Biochemist: The target is an LTXXQ motif family protein from Puia, possibly just one domain of it: MKRSLGFIMFVLGLNLIVHAQAPDTTGQPQKKPSPAKQAAHQLQILQQQLNLSEDQVQQLQVILINRDVALDSIRNNPSSDARTDNRSRRDINRDADQKINALLTDQQKPLYQQWKQQQREKAQEKAMEKRLQATQPQPGS

The starting binder is this minibinder: DSFEEFIKRILAKLSEEQQEELANEAIKELEEAVKKGEDDDSFILFVFLLIQVYAKNTKNPEFARSLSRKFESILLQ

Computed backbone of the complex, before any changes:
Amino acid sequence: MKRSLGFIMFVLGLNLIVHAQAPDTTGQPQKKPSPAKQAAHQLQILQQQLNLSEDQVQQLQVILINRDVALDSIRNNPSSDARTDNRSRRDINRDADQKINALLTDQQKPLYQQWKQQQREKAQEKAMEKRLQATQPQPGS
Amino acid sequence: DSFEEFIKRILAKLSEEQQEELANEAIKELEEAVKKGEDDDSFILFVFLLIQVYAKNTKNPEFARSLSRKFESILLQ
Repeated sequence: MKRSLGFIMFVLGLNLIVHAQAPDTTGQPQKKPSPAKQAAHQLQILQQQLNLSEDQVQQLQVILINRDVALDSIRNNPSSDARTDNRSRRDINRDADQKINALLTDQQKPLYQQWKQQQREKAQEKAMEKRLQATQPQPGS
Repeated sequence: DSFEEFIKRILAKLSEEQQEELANEAIKELEEAVKKGEDDDSFILFVFLLIQVYAKNTKNPEFARSLSRKFESILLQ
């Protein structure tokens, strides 16, 4: 009677949706990437860049999903005080970064730091390119 | 009160073989939902937590890793 496990899955899915008050998940497609899908893309990149073992990939998957889900929760449920939200985002990112460093080998840690620095530099370069494209020469503004 | 605690209670009642079967069925249901564009974040998170709880308690880490790889592959589509 293995069908009972499939029935349990259907019942669990329905109850979890109702319990979670899934207001933005009523089956409508969303342009925003889900936090789990966003984490999966970053996981794939880091797996390649850091040459992670299978055990490290599994651990990193947990860290990235938990981080991105927590950040998404703040985005969808902002507090009345923006400073509280900013502190929470900072703490979430710091906690995830500490956990990532803890799972890496001594050889992988500097690669991770280099990768993070490259992402910051790419973001800065991209922002400068957008500014140059949007900024046409203006006479004496 | 959380998905994780609920899943722990369910898995504690199951044999290793039954836990593997449940995790496989959850992955199949997620794959079907993603193919239809009917996945939502709550269901994705439920499947993720099920795999995570299974992996913590299993004596079969290779199978747990295969589930994590399949989960990732489904989400990257």

Structural biologist: Nothing here is measured in a lab; every structure and outcome is a computer prediction.

Biochemist: Does V34K strengthen binding to the target?

Structural biologist: No, predicted binding gets much weaker. Binder V34, in helix 2, makes no steady target contact, yet the lysine variant has no reliable placement. The contacts don't explain why.

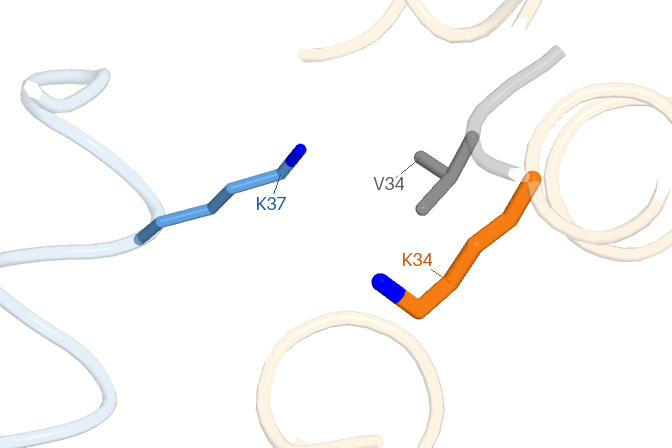
Binder V34K near target K37, with the old side chain gray, the new one orange and target residues blue. Throughout, dashed lines are the polar contacts of just the one model drawn; some don't hold up in repeat predictions, and the text doesn't count them.

Biochemist: Is a variant with F46W and F48I going to bind worse?

Structural biologist: Yes, worse in the prediction. In binder helix 3, F46 rests against target M9, L12 and L16, whereas tryptophan finds no steady partner. I48 keeps target Q61 and V62 but loses I65, and the binder shifts. Both phenylalanines may fit their largely greasy patches better.

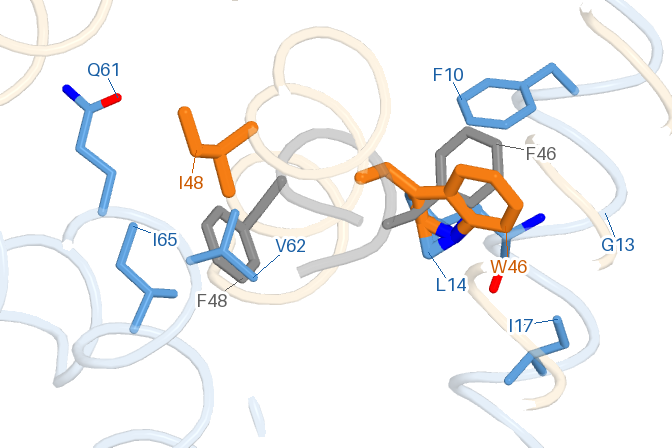
Binder F46W and F48I with target F10, G13, L14, I17, Q61, V62 and I65.

Biochemist: Do I44L, R69H and L76N strengthen the binder's hold?

Structural biologist: No, the modelled hold is far weaker, with no dependable pose. Binder I44 only grazes the target, but R69 forms a salt bridge with target E54, and L76 lies against target A40, H41 and Q44. Mostly uncharged histidine and polar asparagine probably replace them poorly.

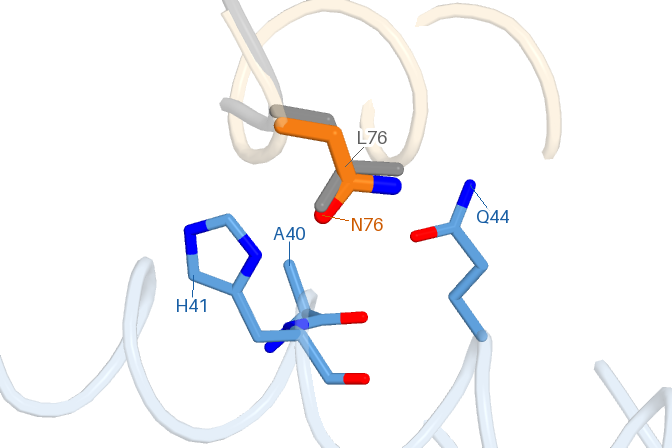
Binder L76N, overlaid on the earlier design's pose, with target A40, H41 and Q44.

Biochemist: Do F3A and E29K strengthen binding?

Structural biologist: Yes, predicted binding strengthens. Binder position 3 gives up target L16 and just brushes H19, while K29, unlike the glutamate, reaches target M9, plausibly with its hydrocarbon stem. The pose shifts, and binder F43 takes over L16. Either change could be responsible, and both enter the working design.

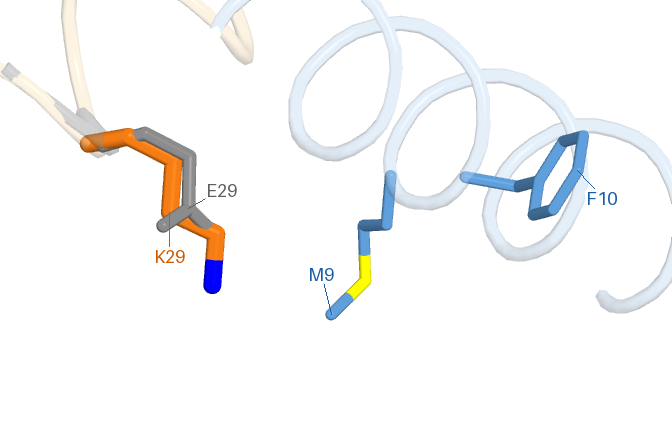
Binder E29K with target M9 and F10.

Biochemist: Will adding I44A, R65I and L76R make it bind worse?

Structural biologist: Yes, far worse by prediction, with no trustworthy pose. Alanine shrinks binder I44, isoleucine removes a positive charge beside target E54, and arginine puts one where leucine meets target A40, H41 and Q44. Any of these could hurt.

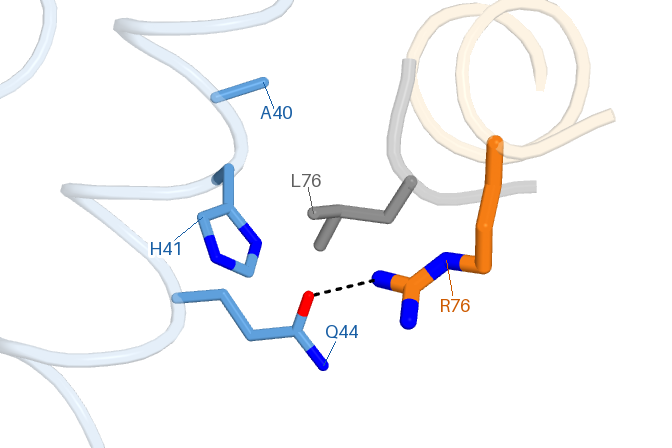
Binder L76R with target A40, H41 and Q44.

Biochemist: Do I44Y and L45W tighten its hold?

Structural biologist: No, the computed hold weakens sharply, and the binder cannot be placed with confidence. Binder I44 skims target S34, A36 and K37, and L45 sits against target V69. Large rings may crowd this part of helix 3.

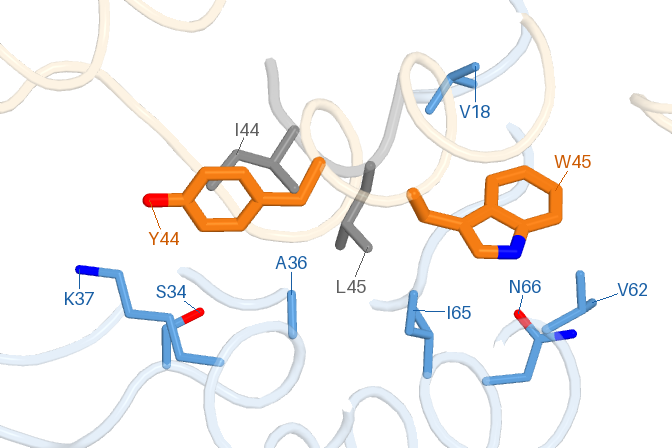
Binder L45W and I44Y with target V18, S34, A36, K37, V62, I65 and N66.

Biochemist: Does E72L strengthen binding?

Structural biologist: Yes, binding is predicted to strengthen. In binder helix 4, the glutamate touches target L43, while leucine covers A40 too. That nonpolar patch probably prefers an uncharged neighbour. Binder S68 also moves its hydrogen bond from target Q61 to Q58. L72 joins the working design.

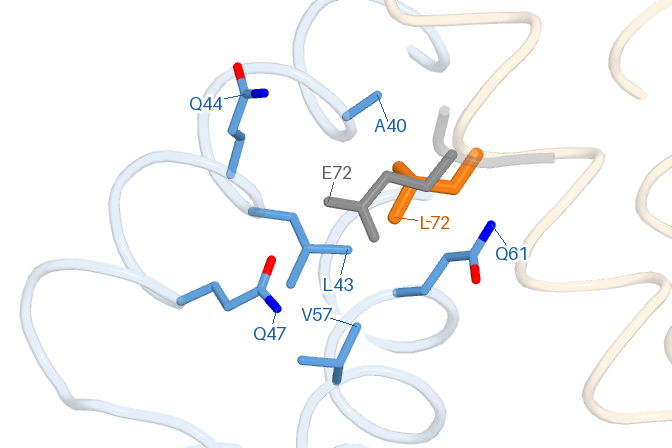
Binder E72L with target A40, L43, Q44, Q47, V57 and Q61.

Biochemist: Is the E20K variant going to bind worse?

Structural biologist: No, about equally in the prediction. Neither side chain at this helix 2 position steadily touches the target, which may be why reversing the charge matters little. E20 stays.

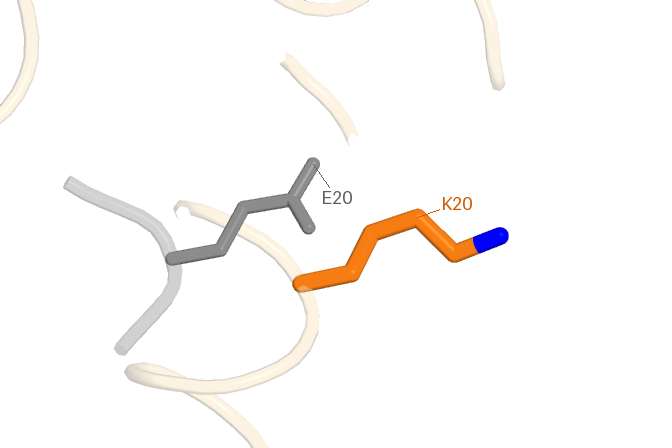
Binder E20K, with no target residue close enough to draw.

Biochemist: Do F6A and F48N strengthen the hold?

Structural biologist: No, the predicted hold gets much weaker. Binder position 6, in helix 1, loses target L14, and position 48 loses target V62 while keeping I65. The pose shifts. Removing both rings likely leaves too little hydrophobic contact.

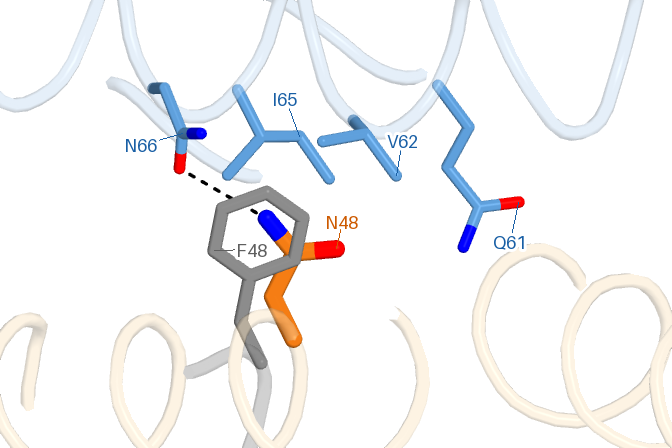
Binder F48N with target Q61, V62, I65 and N66.

Biochemist: Does pairing I44E with F48N strengthen binding?

Structural biologist: No, modelled binding falls steeply. Binder E44 gains a hydrogen bond to target S34, but N48 leaves target V62 and I65, and binder L45 loses target V69 as the pose moves. The polar gain apparently cannot replace that packing.

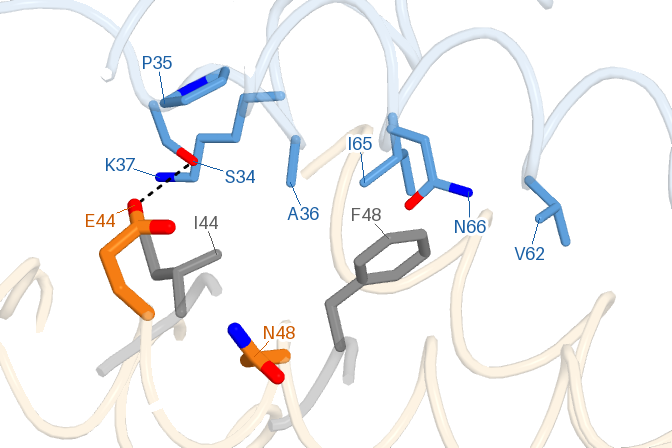
Binder I44E and F48N with target S34, P35, A36, K37, V62, I65 and N66.

Biochemist: Will D41E make it bind worse?

Structural biologist: No, predicted binding is about equal. Binder D41 touches target S34 and sits near the like-charged target D72. The longer glutamate escapes that pairing, touches P35 and hydrogen-bonds to S34 and the A36 backbone. Binder S68 loses its bond to target Q58, perhaps offsetting the gain. D41 stays.

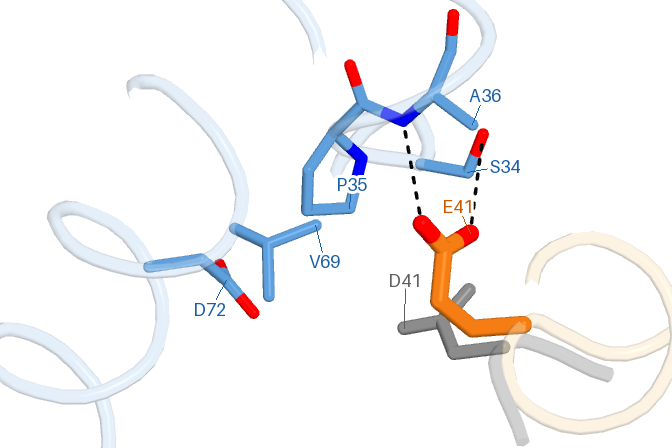
Binder D41E with target S34, P35, A36, V69 and D72.

Biochemist: Do F6A, D41E and F48N together improve the hold?

Structural biologist: No, the computed hold weakens. Binder E41 makes the same new bonds, but A6 loses target L14, and N48 trades target V62 and I65 for a hydrogen bond to Q61. The drop is smaller than with F6A and F48N alone, so E41 may partly compensate.

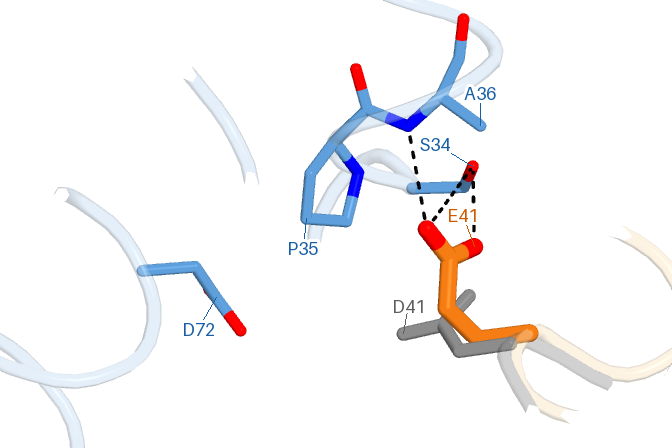
Binder D41E with target S34, P35, A36 and D72.

Biochemist: Do E25A, E38Q and F48M strengthen binding?

Structural biologist: No, predicted binding gets weaker. Binder position 25 loses a glancing touch with target V11, and loop position 38 makes no steady contact either way. M48 still meets target V62 and I65. A rigid ring may fit there better, but the contacts don't settle it.

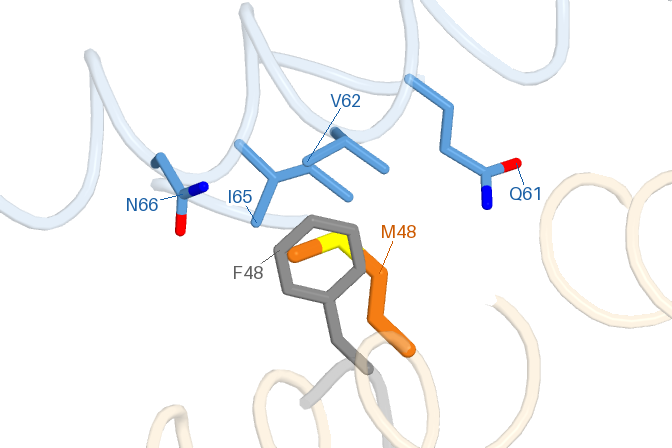
Binder F48M with target Q61, V62, I65 and N66.

Biochemist: Is a variant with I10M, D40M and F43N going to bind worse?

Structural biologist: No, about equally, the prediction says. Binder positions 10 and 40 lose target F10 and a faint touch with H19. Position 43 leaves target N15 and only skims L14 and I17. The pose shifts, so this region seems adaptable. None is kept.

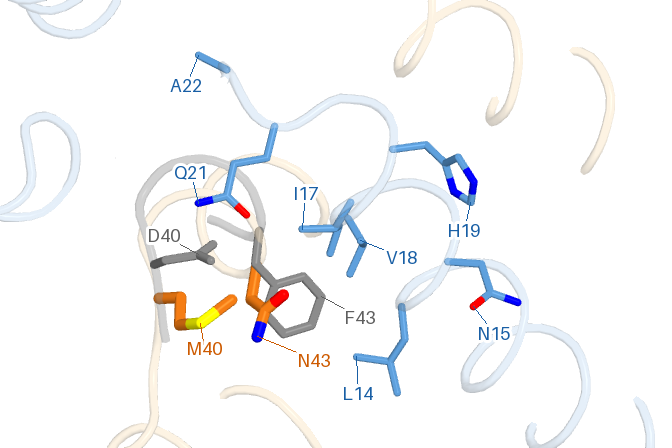
Binder F43N and D40M with target L14, N15, I17, V18, H19, Q21 and A22.

Biochemist: Do F6Y, I27V and L72Q strengthen the hold?

Structural biologist: Yes, the predicted hold strengthens. Binder position 6 moves from target L14 to N15, where tyrosine both packs and hydrogen-bonds. Binder Q72 keeps target A40 and L43 and adds a hydrogen bond to the A40 backbone. Position 27 has no steady contact before or after. Adding bonds while retaining packing may be what helps, though no change is isolated. All three enter the working design.

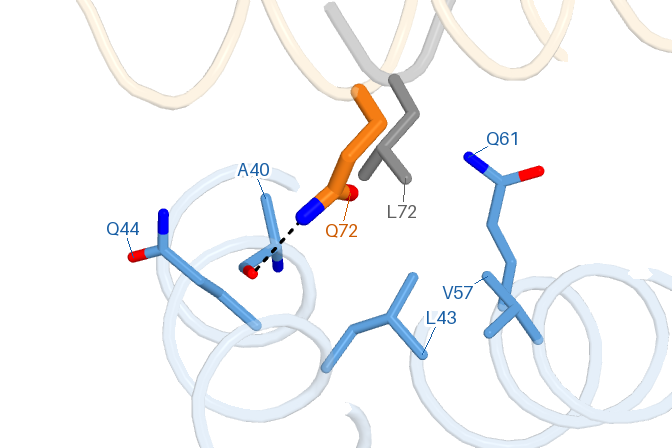
Binder L72Q with target A40, L43, Q44, V57 and Q61.

Biochemist: Does S42A strengthen binding?

Structural biologist: No, modelled binding stays about the same. Neither residue at this helix 3 position holds a target contact, so the hydroxyl seems dispensable, although the pose shifts. S42 stays.

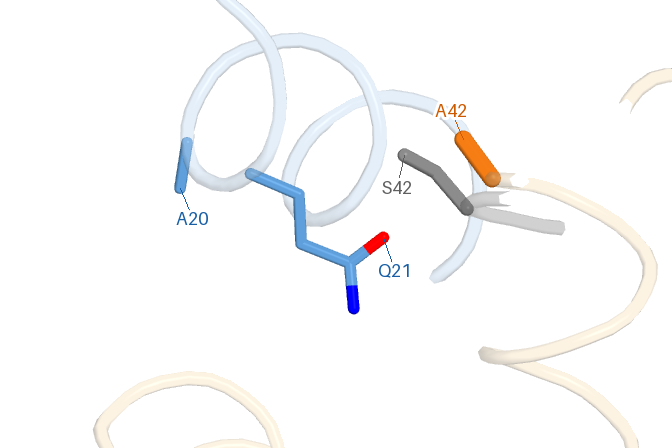
Binder S42A with target A20 and Q21.

Biochemist: Will F48N, Q72L and S73E make it bind worse?

Structural biologist: Yes, much worse in the prediction. Binder N48 keeps target I65 but loses Q61 and V62. L72 retains its packing without the bond to target A40, and position 73 stays out of contact. Leucine served well at 72 earlier, so I suspect F48N most.

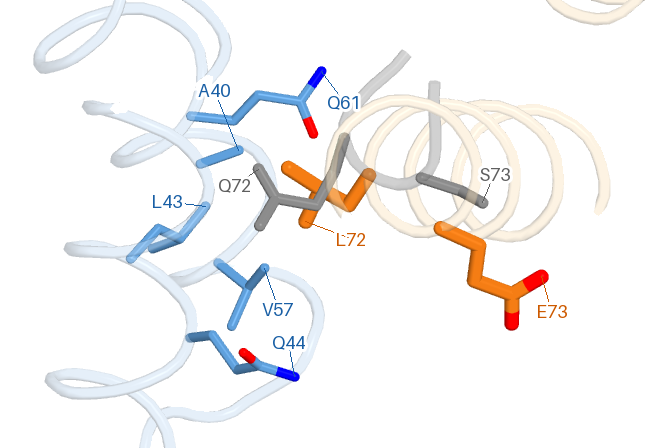
Binder Q72L and S73E with target A40, L43, Q44, V57 and Q61.

Biochemist: Which design is best overall?

Structural biologist: The one carrying F3A, F6Y, I27V, E29K and E72Q, which has a confidently modelled interface and is predicted to bind far better than the start: DSAEEYIKRILAKLSEEQQEELANEAVKKLEEAVKKGEDDDSFILFVFLLIQVYAKNTKNPEFARSLSRKFQSILLQ

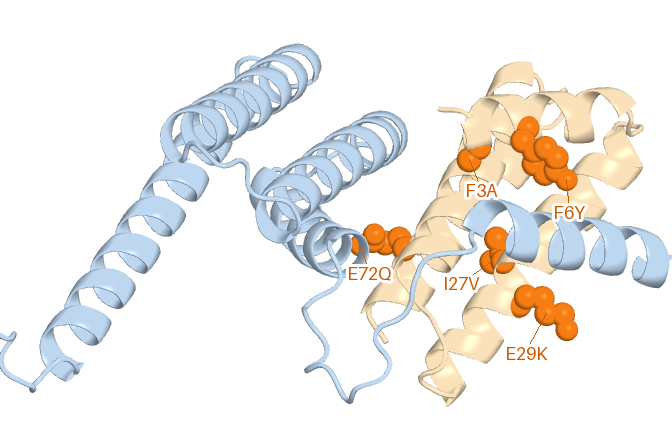
The final complex, with the target pale blue, the binder pale orange and side chains that differ from the start as orange spheres.

Biochemist: What does this target want from a binder?

Structural biologist: The predictions favor hydrophobic packing along binder helices 3 and 4: F46 on target L12 and L16, F48 on Q61, V62 and I65, L45 on V69, and L75 and L76 around A40. At binder position 72, they prefer an uncharged side chain covering target A40 and L43, whether leucine or glutamine.

Around that core, the best model pairs binder Y6 with target N15 and binder K29 with target M9, and keeps salt bridges from binder D39 to target K37 and from binder R69 to target E54.

The predictions argue against lysine at binder position 34 and against replacing F48, I44 or L76. Every variant at those last three positions fares worse, though always alongside other changes. New hydrogen bonds look most useful where the packing survives.